Side-chain choices in a nanobody designed against a Chryseobacterium secretion protein

A glutamate brings a negative charge to a stretch of protein surface made largely of tyrosines, hydrophobic side chains and small polar residues. That surface, mostly strands with a few adjoining loops, belongs to our target, a secretion protein from Chryseobacterium.

Here is the target: MKKILTLLGLAAFSLGYSQGGTLILNNYSQYDFKGFIIANNFAGGCYPYISSNNPDMVTVPANSHIGNGNALIYTNYRDQYTSSLYPMTEWHVSTSSAPGIPRLWNHPAVMPGGVLSNNTKWATTKFVMYYPGTTTLAPDNFNGAITLAGNSTCYSASDSMMSSTGNNSAEIFTLSSGGTTYTYIQLY

And here is the nanobody we start from: EVQLVESGGGLVQPGGSLTLSCAASGSTDNIYIMAWYRQAPGKKRELVAEIHVIGSADYMDSVKGRFTISRDNAKNSVYLQMNSLRAEDTAVYYCAAKQRLPRRREKQHWGQGTLVTVSS

Backbone model:
């Protein structure tokens, strides 16, 4: 019994090592996503807080999703650099309300098993949308911030938003499968 | 609409092997879990194995080590390799898929089922 669970657990260990879980961003919309990807500690007073480094927003082009192999998938902070279509070289880290500091992707605290990796969960994006391949903003105020419902006391935003006409929307939510928790960001 | 079509069922002797296949067609965007369920006569339908779109799998205890679920996202297909089959594995096996749709909608889709009979 334990040996069988160990074999399945080894497969799970190879896919994800951190308490932060796995983030999947699917951009099903006709616009390019540009945004910050944010994780924090829901239960520990909202810190540590980790963001993709400002000003370098991550870009996920229109119609980039798991079905065509182009989704953003972050298993933890390190994997984003070595194996992601959307690499991240530096994270902005805050351990309190004091100003945060940059940490490289290979800093021990953000690597698998590190204290930041073990104590944060993917929670939030702040984003703007653009016509594909341009710097022209998408119409109808298709931009904003969304955060997981369990993180609402730590980050003031809803877990969904809709453009002013209702033609586009975004949502953030979690799902669990095979002992792994996944945070999804979906643009529509 | 998503349609799921199973194949690969049949009659097999104890200790034998079968591979079940299921292909999804139609509006297949954002199928994040594919799964196999089974239902023996007089029993409740039960989850046998499921696999997340990035490859994480989970199994019911009685099939661990004997069954392997796999998924081909490009073909929107899921497979169940069943080895060391036992009489108690006899059931109709159903393919299932969980899909997330815009505006917080979720839908679970079911195939028609394929019969697996394990008998000597």
């Amino acid at each position: 019994m334990k040996k069988i669970l160990t074999l399945l657990g080894l497969a799970a260990f190879s896919l994800g090592y951190s308490q932060g879980g796995t983030l999947i961003l699917n951009n099903y919309s006709q616009y390019d996503f540009k945004g910050f990807i944010i994780a924090n500690n829901f239960a520990g007073g909202c810190y540590p807080y980790i963001s993709s480094n400002n000003p370098d927003m991550v870009t996920v082009p229109a119609n980039s999703h798991i079905g065509n192999g182009n989704a953003l998938i972050y298993t933890n902070y390190r994997d984003q650099y070595t194996s992601s279509l959307y690499p991240m070289t530096e994270w902005h880290v805050s351990t309190s309300s004091a100003p945060g500091i940059p940490r490289l992707w290979n800093h021990p605290a953000v690597m698998p098993g590190g204290v930041l990796s073990n104590n944060t969960k993917w929670a939030t994006t702040k984003f703007v949308m653009y016509y594909p391949g341009t710097t022209t903003l998408a119409p109808d105020n298709f931009n904003g911030a969304i955060t997981l419902a369990g993180n609402s006391t730590c980050y003031s935003a809803s877990d969904s938003m809709m453009s002013s006409t209702g033609n586009n929307s975004a949502e953030i939510f979690t799902l669990s499968s095979g002992g792994t928790t996944y945070t999804y960001i979906q643009l529509y | 609409e998503v349609q799921l079509v199973e194949s690969g069922g049949g009659l097999v002797q104890p200790g034998g092997s079968l591979t079940l296949s299921c292909a999804a067609s139609g509006s297949t965007d954002n199928i994040y879990i594919m799964a196999w369920y089974r239902q023996a006569p007089g029993k409740k339908r039960e989850l046998v194995a499921e696999i997340h779109v990035i490859g994480s799998a989970d199994y019911m205890d009685s099939v661990k080590g004997r069954f392997t679920i796999s998924r081909d996202n490009a073909k929107n297909s899921v497979y169940l390799q069943m080895n060391s089959l036992r009489a108690e594995d006899t059931a109709v096996y159903y393919c299932a898929a969980k899909q997330r749709l815009p505006r917080r909608r979720e839908k679970q889709h079911w195939g028609q089922g394929t019969l697996v009979t394990v008998s000597s």

All structures and effects on binding here are computed, and none has been tested at the bench. Residues are numbered sequentially along each chain, without an antibody numbering scheme. Each candidate is made from the running best and compared with it. At first that is the starting nanobody, which cannot be placed on the target with any confidence.

We begin with V53Y, in the binder's CDR2, and the likely effect is that binding gets neither stronger nor weaker. The valine has no reliable contacts to compare, while the tyrosine rests against target I24, I66 and Y184. An aromatic ring is plausible in that hydrophobic company, but it brings no clear advantage, so we keep valine.

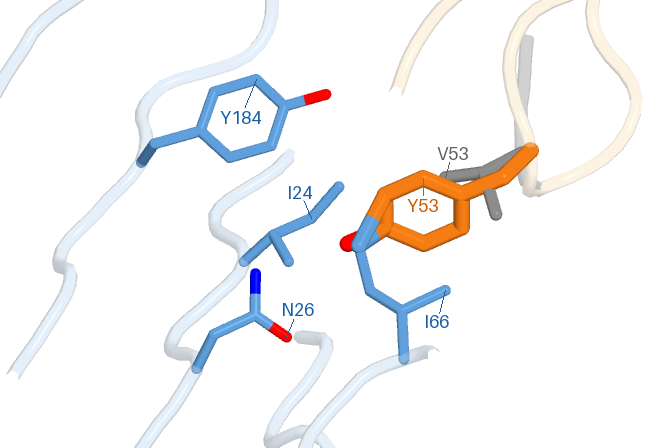
V53Y is shown near target I24, I66 and Y184, with the old side chain in gray, the new one in orange and target residues in blue. Only one of the repeated predictions is pictured each time, with dashes for its possible hydrogen bonds; the text follows the consensus of the predictions, so the two can differ.

For the S56Y+D58T+P102M variant, the predicted affinity declines. CDR2 gains a ring and loses a charge, and CDR3 gives up a rigid proline. Neither this candidate nor its parent docks convincingly, so contacts cannot explain the decline.

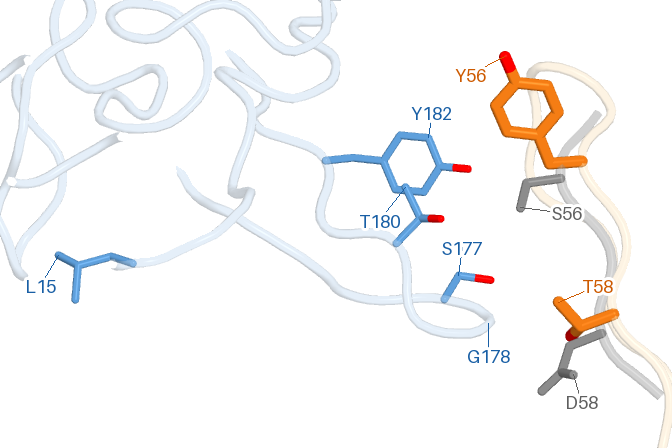
S56Y and D58T are shown with target S177, G178, T180 and Y182.

Under V53F, the modelled affinity moves downward. Phenylalanine is tyrosine without the hydroxyl, yet this time no dependable binding position emerges. Perhaps the hydroxyl matters, and an aromatic ring alone seems insufficient at binder position 53.

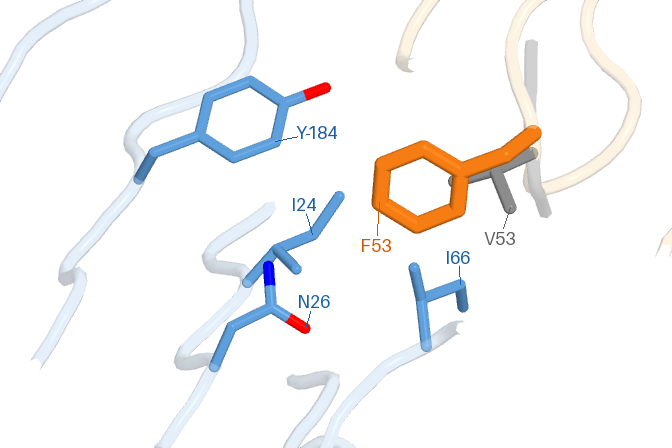
V53F is shown with target I24, N26, I66 and Y184.

With Y32D+S56I+R100Q in place, the binder is predicted to underperform the running best. These mutations touch all three CDRs and shift the charge in the negative direction. The placement stays uncertain, leaving no contacts to interpret, and we stay with the starting sequence.

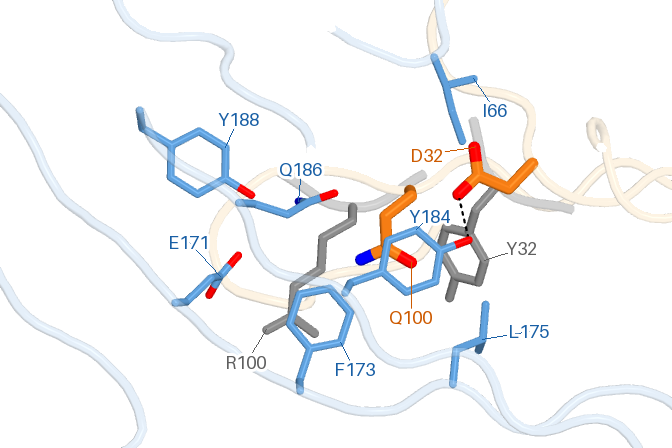
R100Q and Y32D are shown with target E171, F173, L175 and Y184.

The likely effect of H52Q is that binding gets stronger. The nanobody now takes a definite position, with its CDR2 glutamine lying against target L175 and hydrogen bonding to target Y184. Glutamine is more flexible than histidine, which may let its methylenes meet the leucine while its amide reaches the tyrosine. We carry H52Q forward as the running best.

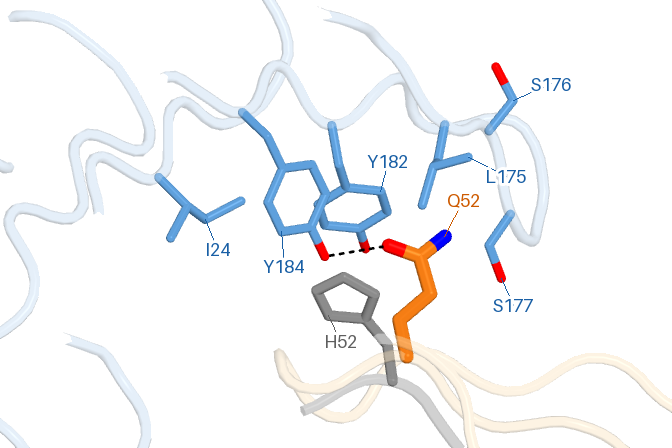
H52Q is shown with target L175, S177, Y182 and Y184.

For the R100N variant, the computed affinity declines sharply. In the running best, this CDR3 arginine forms a salt bridge with target E171, the glutamate we opened with, and leans on target F173. Asparagine is shorter and neutral, and with it the complex is no longer well defined. Since this is a single mutation, we can infer that arginine's reach, its charge or both matter here.

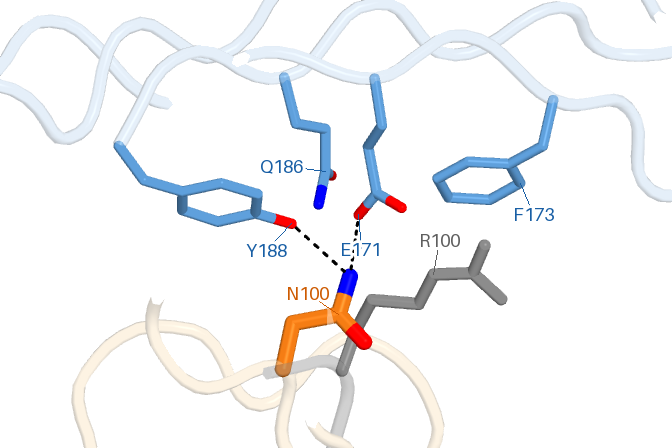
R100N is shown with target E171, F173, Q186 and Y188.

Under N30Y+Q52F+A57N, the expected affinity moves far downward. Beforehand, binder N30 touches and hydrogen bonds to target Y28, binder Q52 engages target L175 and Y184, and binder A57 only grazes target S177. Afterward, the nanobody has no trustworthy placement. Losing the glutamine's amide is a reasonable suspect, although the three mutations cannot be separated.

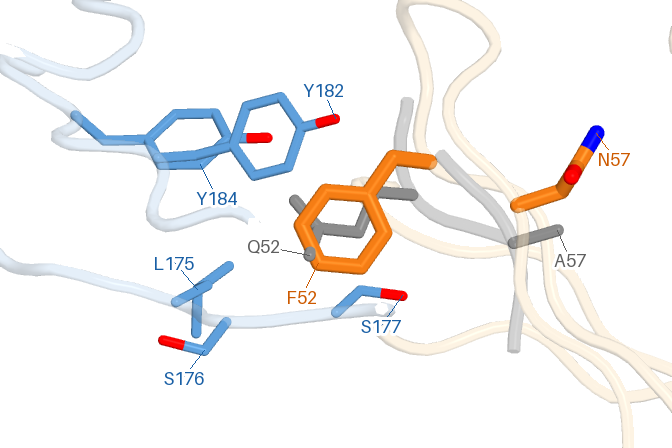
Q52F and A57N are shown with target L175, S177, Y182 and Y184.

With D58H in place, the binder is expected to underperform the running best. The CDR2 aspartate sits against target S177 and hydrogen bonds both to it and to the backbone of target G178. Histidine merely rests on G178. The neighbours adjust too: binder S56 loses its hydrogen bond to target S177 while binder E50 gains one, binder Q52 trades target L175 for Y182, and binder Y32 reaches target Y184. The new contacts apparently fail to make up for the disturbed polar network, and the aspartate stays.

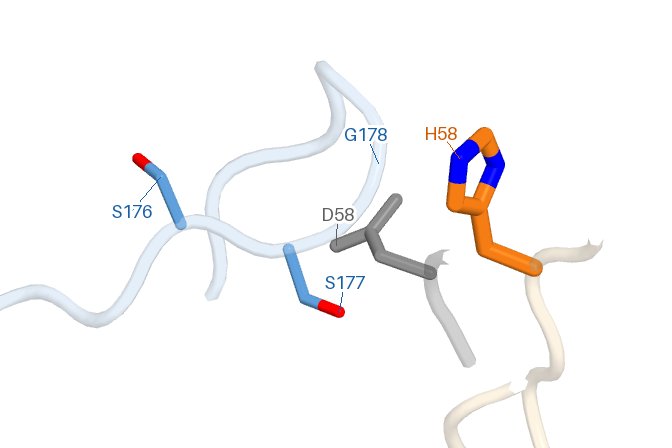
D58H is shown with target S176, S177 and G178.

The likely effect of Q52Y+I54V is that binding gets much weaker. Binder I54 nestles among target I24, I66, I73 and Y182, and valine offers that hydrophobic patch one carbon less. Meanwhile a bulky ring replaces the glutamine that bonds to target Y184. Either change could explain why this candidate finds no settled position.

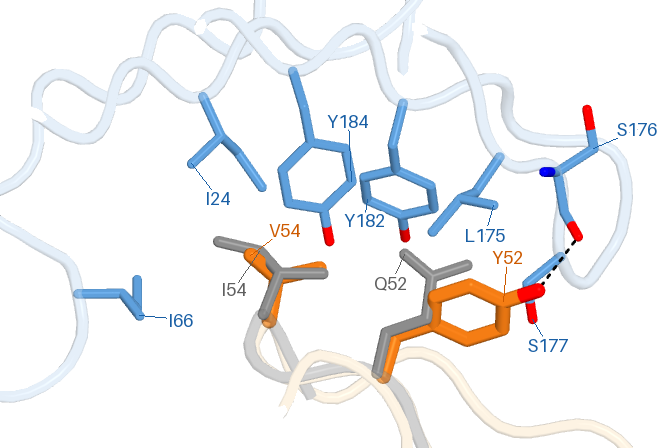
Q52Y and I54V are shown with target I24, I66, L175, Y182 and Y184.

For the R100L+R103K+R104K variant, the predicted affinity declines steeply. In the parent's CDR3, R100 pairs with target E171, R103 lies against target M162, and R104 forms a salt bridge with target D159. The candidate cannot be docked reliably. The lysines preserve their positions' charge while leucine does not, so position 100 is the likeliest cause, in line with R100N.

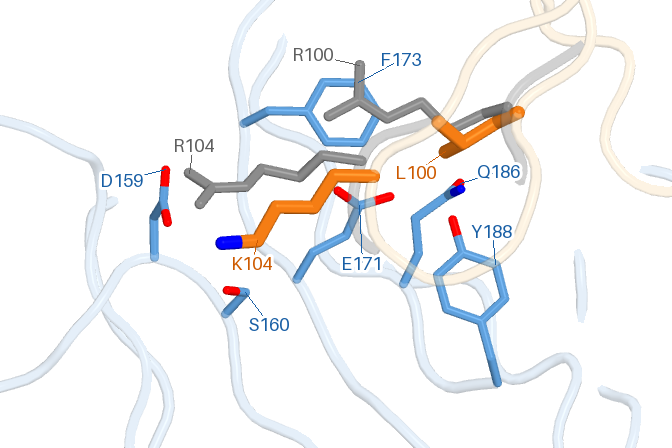
R100L and R104K are shown with target D159, E171 and F173, with the variant laid onto the earlier design's pose.

Under R100H, the modelled affinity moves a long way downward. The arginine's contacts with target E171 and F173 give way to an uncertain complex. Histidine has a ring to offer the phenylalanine, but it is short and mostly uncharged at neutral pH, so it probably cannot replace the salt bridge.

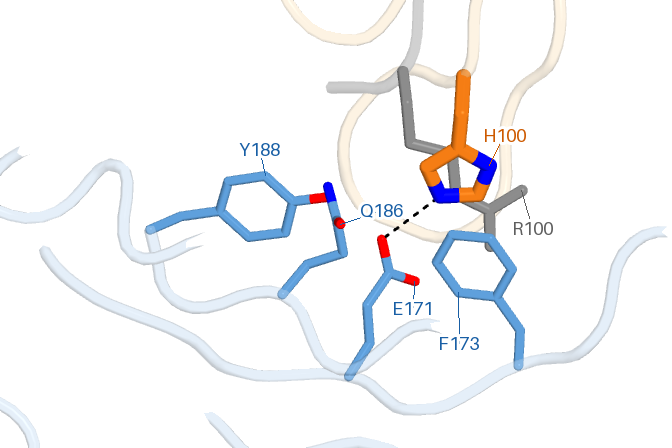
R100H is shown with target E171, F173, Q186 and Y188.

With Y32L+R103V in place, the binder is predicted to outperform the running best by a wide margin. In CDR1, the tyrosine touches target L175, whereas leucine touches both F173 and L175. In CDR3, the arginine's contact with target M162 is replaced by valine contacts with target E171 and Y188. Compact hydrophobic side chains may let both loops sit more snugly on the strands, though we cannot divide the credit. Both mutations join H52Q in the running best.

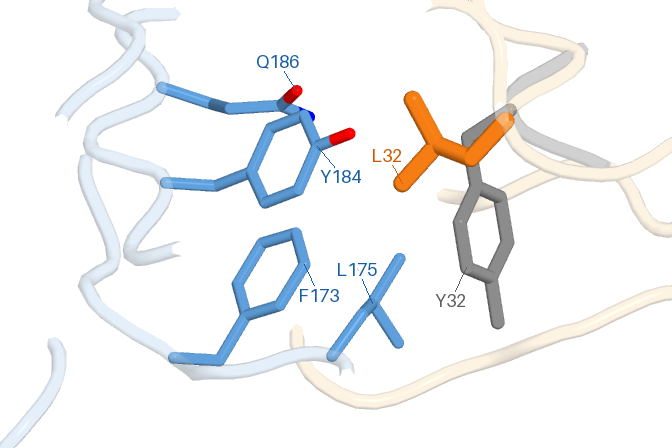
Y32L is shown with target F173, L175, Y184 and Q186.

The likely effect of N30Y+R100W+R104Y is that binding gets weaker. Binder position 30 loses hydrogen bonds to target Y28 and Q186, and its ring lies against Y28 and Y188. The tryptophan covers target F173 and L175 but gives up the salt bridge to E171. Binder position 104 loses its salt bridge to target D159 and its hydrogen bonds to S160 and E171, instead touching S160 and bonding to the backbone of M161. Elsewhere, binder L32 shifts from target L175 to Y184, and binder V103 leaves target E171. Added aromatic surface seems a poor exchange for those polar interactions.

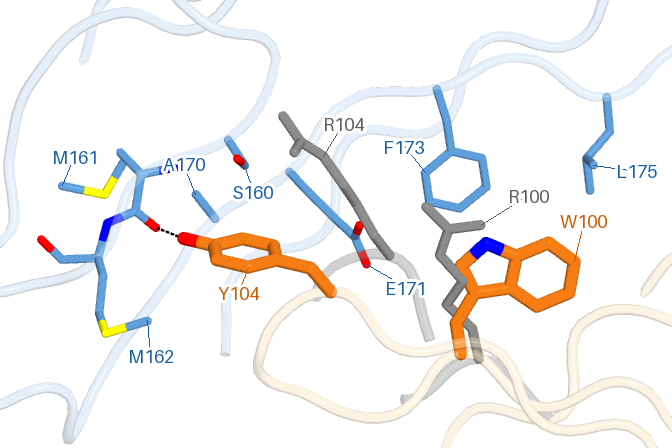
R104Y and R100W are shown with target S160, M161, E171, F173 and L175.

For the N30G+I54L+R104G variant, the computed affinity improves greatly. Both glycines hydrogen bond through their backbones, G30 to target Y28 and G104 to target E171, although the old links to target Q186, D159 and S160 are gone. Leucine keeps the isoleucine's current partners, target I24, I73 and Y182. Around them, binder L32 gains target Y184, binder Q52 gains a hydrogen bond to target S177, and binder S56 gives up a hydrogen bond to S177 while settling against target T180.

Removing two side chains may let the loops fit more closely, or leucine may suit its patch better; the contacts do not decide between these. We do see that the salt bridge to target D159 is dispensable in this combination. All three mutations go forward.

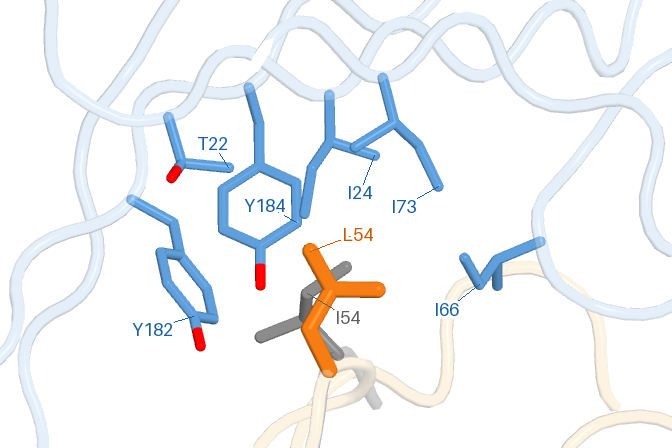
I54L is shown with target I24, I66, I73 and Y182.

Under D29Y+P102W+V103I, the expected affinity moves downward. Binder position 29 touches target Y28 either way. The tryptophan keeps the proline's contact with target Y188 and adds N167, N168 and S169, while isoleucine presses on target S160 and S169, which valine only brushes. Binder S56 also gains a backbone hydrogen bond to target Y182. These added contacts do not explain the decline, though losing proline's hold on the loop's shape might.

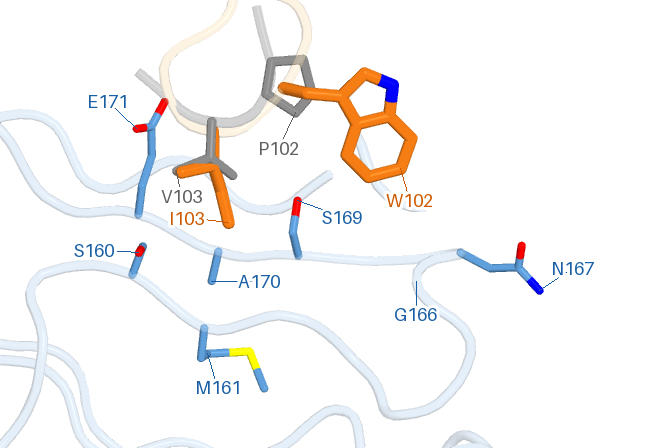
P102W and V103I are shown with target S160, N167, S169 and E171.

With Q52H+K98E in place, the binder is predicted to fall far short of the running best. Histidine keeps the hydrogen bond to target Y184 and the contact with Y182, but loses L175 and touches S177 without bonding to it. Binder V53 loses target Y184, and binder S56 stops resting on target T180 and Y182, although it gains a hydrogen bond to Y182 and binder L54 reaches target I66. This fits the earlier preference for glutamine. Binder position 98 has no lasting target contact in either form, but its charge reversal could still contribute indirectly.

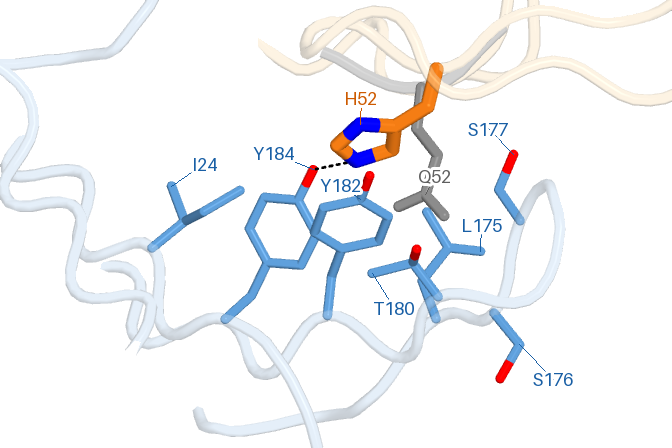
Q52H is shown with target L175, S177, T180, Y182 and Y184.

The likely effect of Q52R+L54W+S56T is that binding gets much weaker. In the running best, Q52 bonds to target S177 and Y184, L54 lies on the hydrophobic patch, and S56 bonds to target T180 and the backbone of S177. All three replacements are larger, and no convincing complex remains. Crowding of this closely fitted CDR2 is a plausible reason.

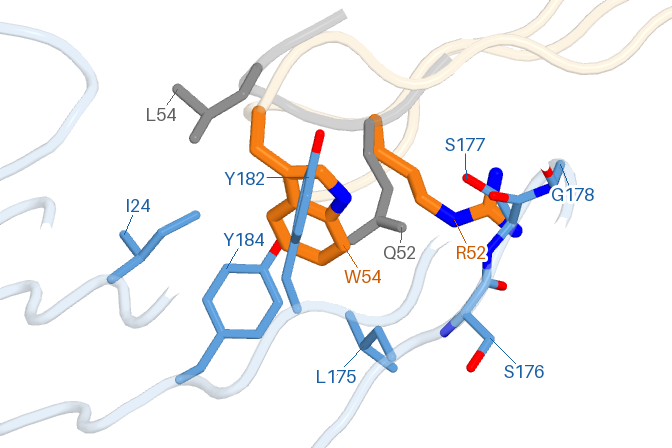
L54W and Q52R are shown with target I24, L175, S177, Y182 and Y184, with the variant laid onto the earlier design's pose.

The best design overall therefore carries N30G+Y32L+H52Q+I54L+R103V+R104G. It is predicted to bind far better than the start, and its interface is modelled with confidence.

Here is its sequence: EVQLVESGGGLVQPGGSLTLSCAASGSTDGILIMAWYRQAPGKKRELVAEIQVLGSADYMDSVKGRFTISRDNAKNSVYLQMNSLRAEDTAVYYCAAKQRLPVGREKQHWGQGTLVTVSS

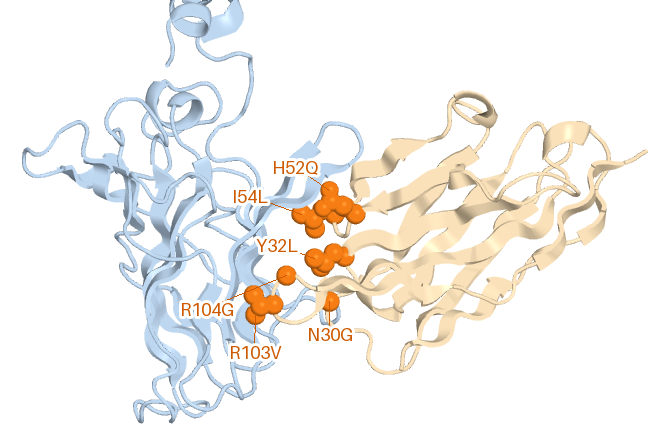
The whole final complex is shown with the target in pale blue, the binder in pale orange and the side chains that differ from the start as orange spheres.

So what does this target want from a binder? The predictions most clearly favor glutamine at binder position 52, touching target L175 and Y182 while bonding to S177 and Y184, and arginine at binder position 100, pairing with target E171 beside F173. Single mutations support both choices, as they support aspartate over histidine at binder position 58, next to target G178.

On the less direct evidence of combined mutations, the predictions favor leucine at binder position 32, against target F173, L175 and Y184, and at position 54, against target I24, I73 and Y182. The rest of the interface stays compact: binder V53 meets target I66 and Y184, binder S56 bonds to target S177 and T180, and binder P102, followed by valine, meets target Y188. Glycines at binder positions 30 and 104 suffice for backbone hydrogen bonds to target Y28 and E171.

The predictions argue against rings at binder position 52, against crowding CDR2, and against giving up the arginine at position 100. On this surface they favor modest side chains around a few well-placed polar links, and no candidate that adds a large aromatic residue comes out ahead.